# Designing a minibinder for a Fusarium actin-like ATPase domain protein

The target is an actin-like ATPase domain containing protein from the Fusarium fujikuroi species complex.

Target sequence, possibly a single domain: MVMTARMGLGLAGLLIRVTSTISRASYGHKYSTPFIEGQHLVRDKNWCVLEKRYKSHNQMQWYLVRGENVSTKEPISQSFYRLYSGQFNGEWDIELFQCEDDQPPSRIEQSIRRFATIDCKTNKTLSKLRDCKNASGETFKALDFEVRMVPSGAAVEFGVFIDGKRVGKSDVHIHSK

Starting binder, 73 residues: DNHNHPNYPKEEDVTPEIVEELEKELGVRIEKPFPNASPYESVIAHLNRLSPREKQEFLKAYKEIKARFDAEQ

Predicted complex (target, then binder):
């Protein structure tokens, strides 16, 4: 082997070069998490009616960060849930965002723009969703799912999975504008 | 809205003893994010700063520790 993924092979004999696809943007989606004083901004603090607790909205989960080598990037998987108290028609979507900052912010900012959507569908009915209870004893439902990012040549594939089965996909062309 | 993470600890389940065991087994310090923060708030603040991989490892440890404490009755 040669000195490696940062250099390509050339006929000059003294220079070994490896060519790679370097992401020129970061890619991810928004999420919310329990609000923690000192960690989150008050502007993001929101009351969750179903869970009866404060959440910090508009946090960003990044899967591919600007400057990373897509050719060697390992797949990433993360777990999330959506909340329901009544009807659930088996459909939802996950908005995908792009950020060209050298270091992507941990929360939504003006430099982060939506560029795609993962449309998801499941045969699960409301009764099959996870049963939850808040501090007041009120019950509600949660749809648990996993978001996976897998590099694929000049693209990354975002997939959404429930119980190991794919329920949504979006192929994203890796690029910087 | 996508809520993080179905296996996050519940407030009533996080005791000082569980925090101590987490620190011991993971070799980390779980600091209060503000004066008078509860053990729960400290754990959540810590989790929120972890990478996806670190978060998976932390939650696995938490689940195992919680199960041991529950089994001791």
């Amino acid at each position: 082997m040669v000195m490696t993924a940062r250099m390509g092979l050339g006929l000059a004999g003294l220079l070994i070069r490896v060519t790679s696809t370097i992401s020129r943007a970061s890619y991810g989606h928004k999420y919310s998490t329990p609000f923690i004083e000192g960690q989150h901004l008050v502007r993001d603090k929101n009351w969750c009616v179903l869970e009866k607790r404060y959440k910090s909205h508009n946090q960003m989960q990044w899967y591919l960060v600007r400057g990373e080598n897509v050719s060697t990037k390992e797949p990433i998987s993360q777990s999330f849930y959506r909340l329901y108290s009544g009807q659930f028609n088996g459909e939802w979507d996950i908005e995908l965002f792009q950020c060209e900052d050298d270091q992507p912010p941990s929360r939504i900012e003006q430099s982060i723009r939506r560029f795609a959507t993962i449309d998801c569908k499941t045969n699960k009915t409301l009764s099959k969703l996870r049963d939850c209870k808040n501090a007041s004893g009120e019950t509600f439902k949660a749809l648990d799912f996993e978001v996976r990012m897998v590099p694929s040549g000049a693209a990354v594939e975002f997939g959404v999975f429930i119980d190991g089965k794919r329920v949504g996909k979006s192929d994203v062309h890796i690029h910087s504008k | 809205d996508n809520h993080n993470h179905p296996n996050y600890p519940k407030e009533e389940d996080v005791t000082p003893e569980i925090v101590e065991e987490l620190e011991k087994e993971l070799g980390v310090r779980i600091e209060k994010p503000f004066p008078n923060a509860s053990p729960y708030e400290s754990v959540i603040a810590h989790l929120n700063r972890l990478s996806p991989r670190e978060k998976q490892e932390f939650l696995k440890a938490y689940k195992e520790i919680k199960a041991r404490f529950d089994a001791e009755q």

The site spans target strands bearing Y31 and I76 to L83, and a loop bearing T33, P34, I36 and Q39. All structures and binding outcomes here are computed, not measured. Each step mutates the template, the best binder so far. Residues belong to the binder unless marked as the target's.

## N to D at position 48

What is the net effect of D48 on binding? A large predicted loss. N48 hydrogen-bonds to target T33 and Q39, while D48 keeps only T33. In this pose, the amide's hydrogen donor may matter.

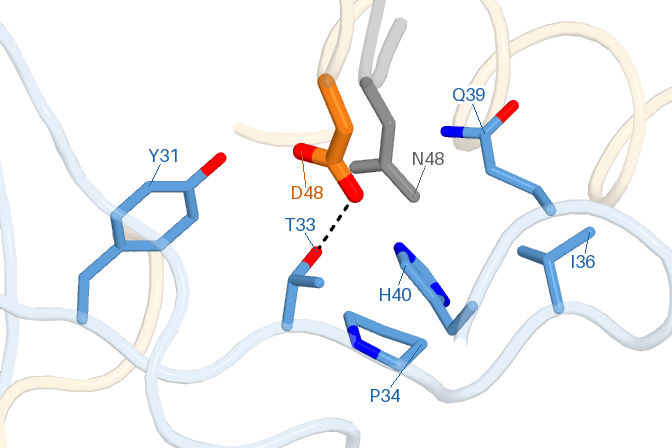
N (gray) to D (orange) at position 48, with target residues including T33 and Q39 in blue. In every panel, a dashed line is a polar contact in that particular model; a bond that most other predictions lack is treated as absent in the text.

## I to G at position 44

Keep G44, cut it, or stay indifferent? Cut; predicted binding worsens sharply. I44 rests against target P34 and I36. Glycine removes that hydrophobic side chain, which may be why no reliable pose emerges.

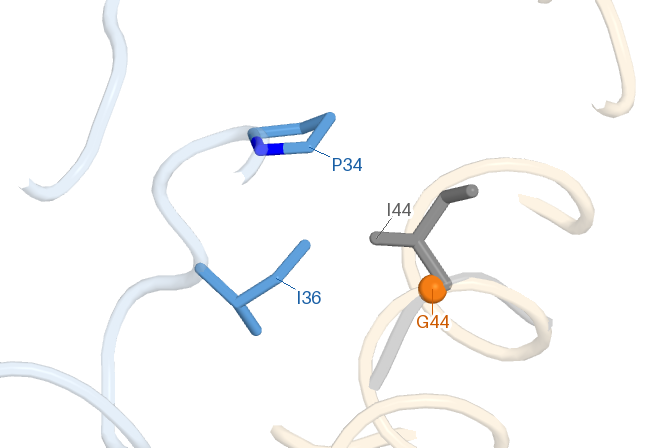
I to G at position 44, overlaid on the earlier pose by target P34 and I36.

## E to Q at position 41

How does the Q41 variant bind compared with the template? About equally, by prediction, so the template stays. Both residues touch target I36, a contact unlikely to need a charge.

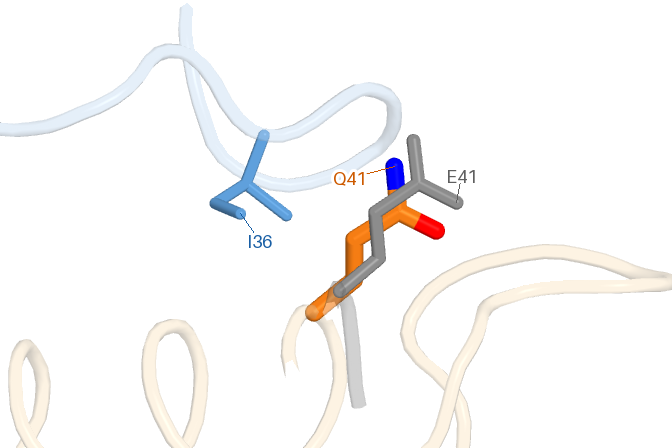
E to Q at position 41, beside target I36.

## K to M at position 55

What does M55 do to binding overall? It brings a predicted gain and enters the template. Both side chains only graze target Q78, so the contacts leave the gain unexplained.

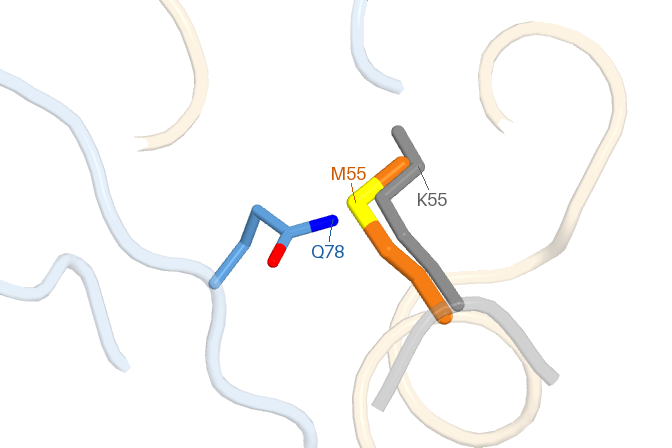
K to M at position 55, beside target Q78.

## E to R at position 41, A to M at 45, R to G at 53

What is the call on this trio? Cut; modelled binding is far weaker. The pose shifts: position 41 trades target I36 for a salt bridge to target E146, close to the like-charged target R148. Position 45 leaves target Q39 for D163, and 53 has no steady contact either way. Leaving the target loop plausibly hurts.

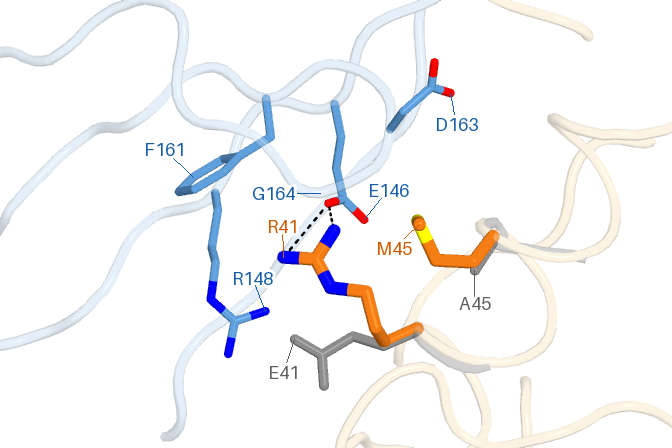
E to R at position 41 and A to M at 45 near target E146, R148 and D163, with the old binder overlaid on the new pose.

## D to A at position 1, N to D at 4, I to P at 44

How does this variant compare? It is predicted to bind far more weakly, with no dependable pose. In the template, D1 and N4 hydrogen-bond to target S32, and I44 covers target P34 and I36. Proline may disrupt helix 2, though its effect is not isolated.

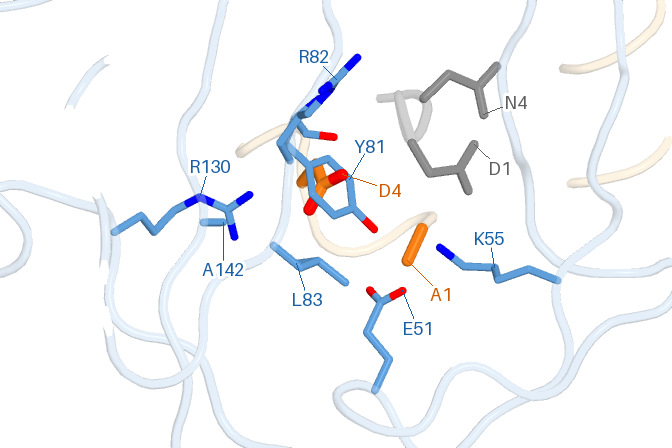
D to A at position 1 and N to D at 4, overlaid on the earlier pose near target Y81 and R82.

## N to D at position 48, alongside M55

What is the net effect of D48 on this template? Again a large predicted loss, now without a settled pose. This supports a role for N48's bonds to target T33 and Q39 in this arrangement.

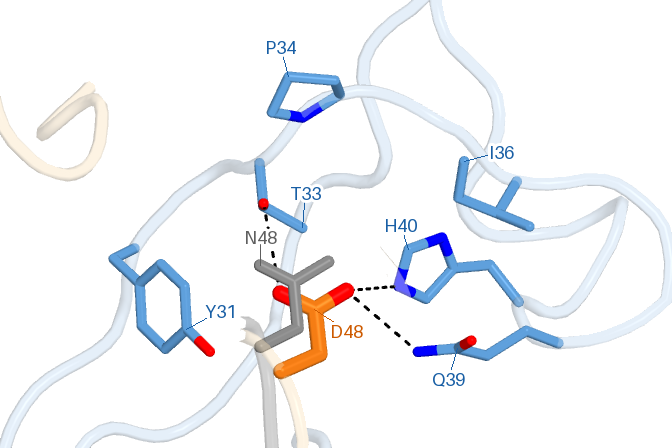
N to D at position 48, near target T33 and Q39.

## P to N at position 33, R to Q at 49, P to T at 52

Keep these or cut them? Cut; expected binding falls steeply, and the pose is uncertain. P33 meets target I36, P52 meets target I76 and Q78, and R49 brushes target Q39. Polar replacements for the prolines may cost packing and rigidity.

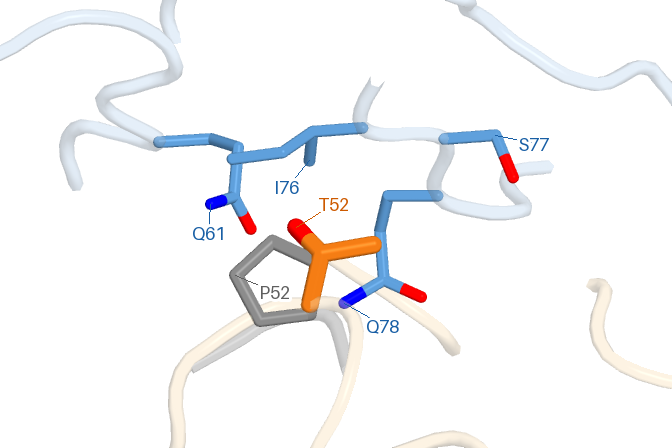
P to T at position 52, overlaid on the earlier pose near target I76 and Q78.

## P to N at position 6, E to D at 41, R to I at 53

How well does this combination bind? Far worse than the template in the prediction, which cannot place it reliably. P6 lies against target S79 to Y81 and D144, E41 touches target I36, and R53 lacks a steady partner. Losing P6's packing is one possible cause.

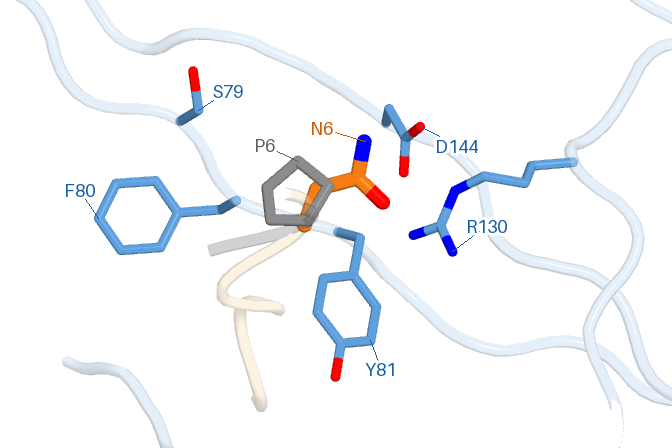
P to N at position 6, overlaid on the earlier pose near target S79 to Y81.

## N to D at position 2, A to L at 45, M to P at 55

What is the net result here? A large computed loss, in a different pose. Position 2 gives up target Y31, F80 and F145 and merely skims target K45. Position 45 moves from target Q39 to L50, and P55, which may strain helix 3, has no steady contact.

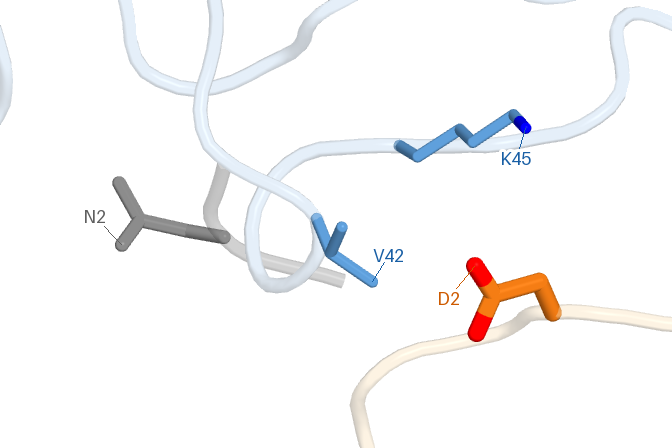
N to D at position 2 near target V42 and K45, with the old binder overlaid on the new pose.

## I to L at position 44

Is L44 worth keeping? No; predicted binding is much worse. Leucine still touches target P34 and I36, but Y8 loses target P34. The patch seems to need isoleucine's shape as well as its hydrophobicity.

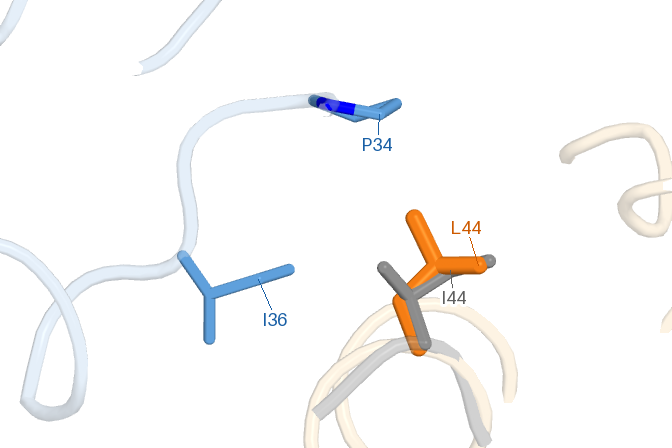
I to L at position 44, beside target P34 and I36.

## P to V at position 52

How does the V52 variant compare? Its modelled binding is far weaker. Both residues sit against target I76 and Q78, so the contacts offer no explanation.

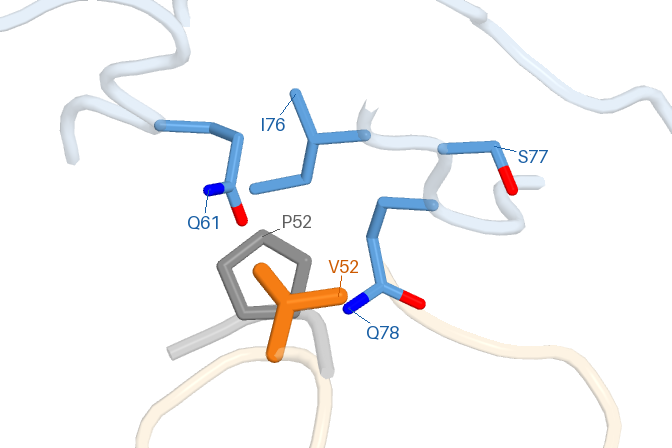
P to V at position 52, near target I76 and Q78.

## N to I at position 7, N to D at 48, M to K at 55

What do these mutations do together? They give a predicted gain and form the new template. The pose shifts. Where N7 has no steady partner, I7 pairs backbones with target S79 and packs against target F80, Y81 and D144, as suits a hydrophobic, strand-favoring residue. Position 48 switches its hydrogen bonds from target T33 and Q39 to Y31 and H40, and K55 gains one to target Q61. Aspartate's fit at 48 apparently depends on its context.

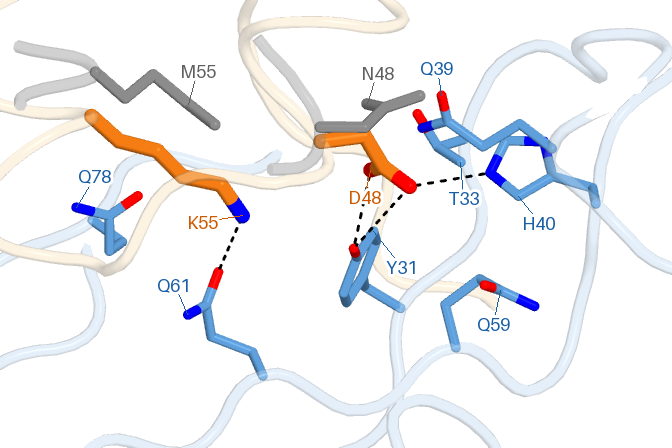
N to D at position 48 and M to K at 55, near target Y31, H40 and Q61.

## E to K at position 25, H to Y at 46, P to V at 52

Keep, cut, or indifferent? Keep all three; predicted binding improves. Position 52 retains target Q61 and I76 while exchanging target W62 and Q78 for Y63 and S77. D1 gains hydrogen bonds to target L83, and D48 to target T33. Valine may suit the shifted pose, though positions 25 and 46 could contribute despite lacking steady target contacts.

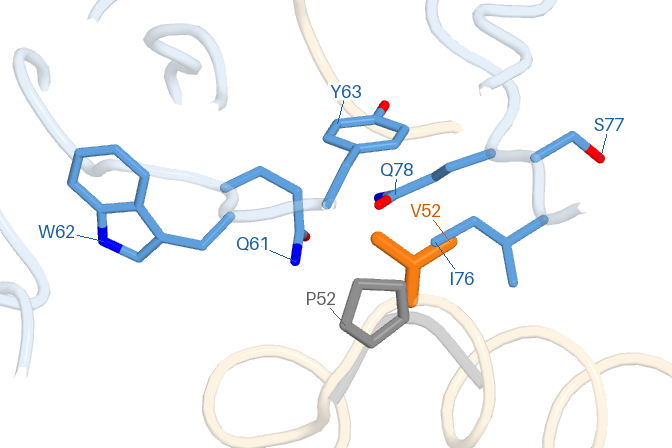
P to V at position 52, near target Q61, Y63 and I76.

## N to D at position 2, R to Y at 49, S to Q at 51

How does this variant bind relative to the template? More weakly, by prediction. Positions 2 and 51 remain marginal contacts. Y49 touches target Q39 without arginine's hydrogen bond, and E11 loses its salt bridge to target R53; either loss could matter.

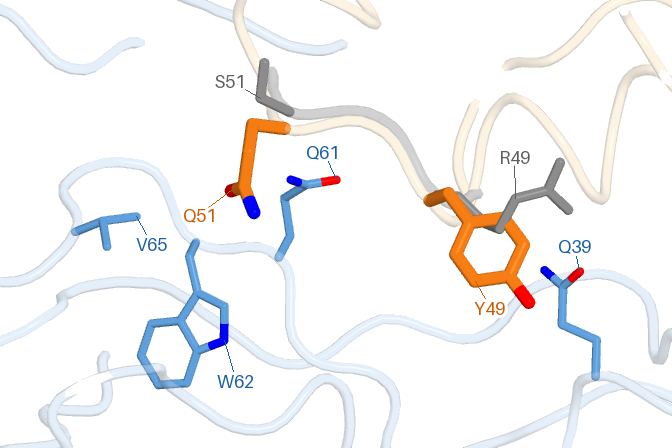
R to Y at position 49 and S to Q at 51, near target Q39 and Q61.

## I to F at position 7, F to N at 34, R to H at 49

What is the net change in binding? A large predicted loss. The pose shifts, and F7 holds none of isoleucine's contacts with the target strands, perhaps because its ring is too bulky. N34 keeps target E37 but loses I36, while H49 preserves the bond to target Q39.

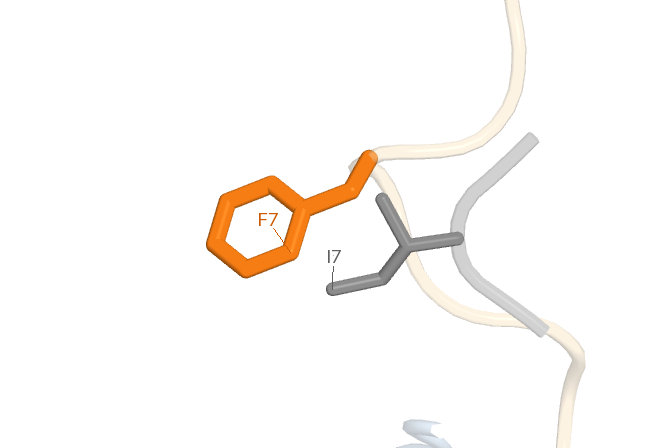
I to F at position 7, with the old binder overlaid on the new pose.

## Y to N at position 8

What is the call on N8? Indifferent; predicted binding is flat, and the template stays. Both residues only brush the target around T33. D48 loses its contact with target T33 at no evident cost.

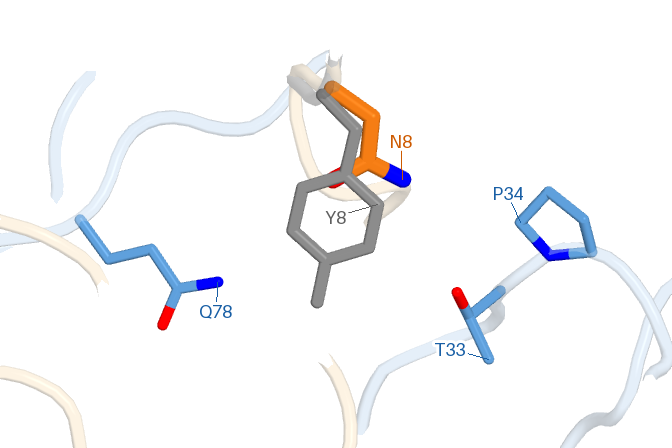
Y to N at position 8, near target T33, P34 and Q78.

## F to Y at position 34, R to Q at 49, Q to Y at 56

How does this set compare? Expected binding is about the same, so the template stands. Y34 keeps target E37 but not I36, and Q49 still bonds to target Q39. Y56 loses glutamine's contacts with target I76 and S77, suggesting they are dispensable here.

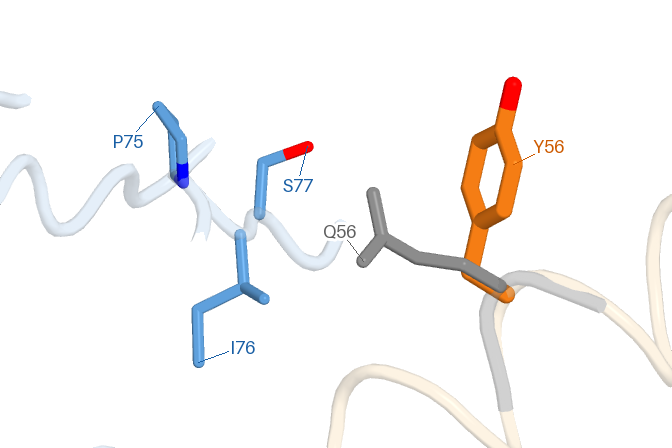
Q to Y at position 56, near target I76 and S77.

## What this target wants from a binder

The best design carries I7, K25, Y46, D48 and V52, with K55 restored. It has a confidently modelled interface and far better predicted binding than the start.

Final sequence: DNHNHPIYPKEEDVTPEIVEELEKKLGVRIEKPFPNASPYESVIAYLDRLSVREKQEFLKAYKEIKARFDAEQ

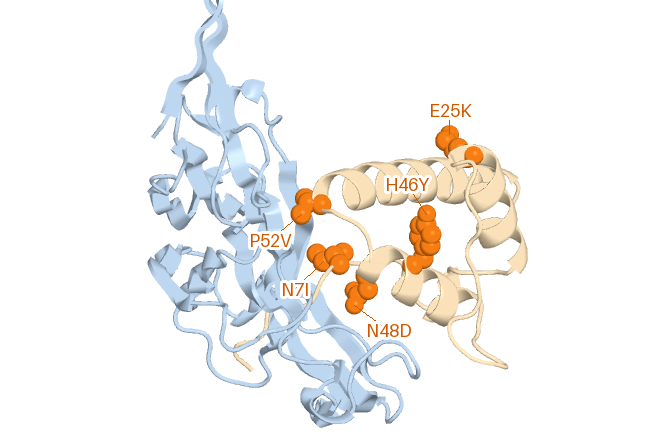
The final complex, with the target pale blue, the binder pale orange and side chains that differ from the start as orange spheres.

The predictions favor an N-terminal segment that pairs backbones with the target: D1 with target L83, N4 with target S32, H5 with target Y81, and I7 with target S79. Compact nonpolar P6 and I7 cover the nearby aromatic rings.

On helix 2, they favor isoleucine at 44 against target P34 and I36, and a side chain at 49 that hydrogen-bonds to target Q39. Position 48 needs polar bonding, from asparagine in the starting pose or aspartate in the shifted one. On helix 3, they favor a small nonpolar residue at 52 against target I76: proline at first, with valine succeeding only in the later combination.

They argue against glycine or leucine at 44 and, less certainly, against an aromatic ring at 7 or new prolines within the helices. A mutation that loses alone can still belong to a better combination in a shifted pose.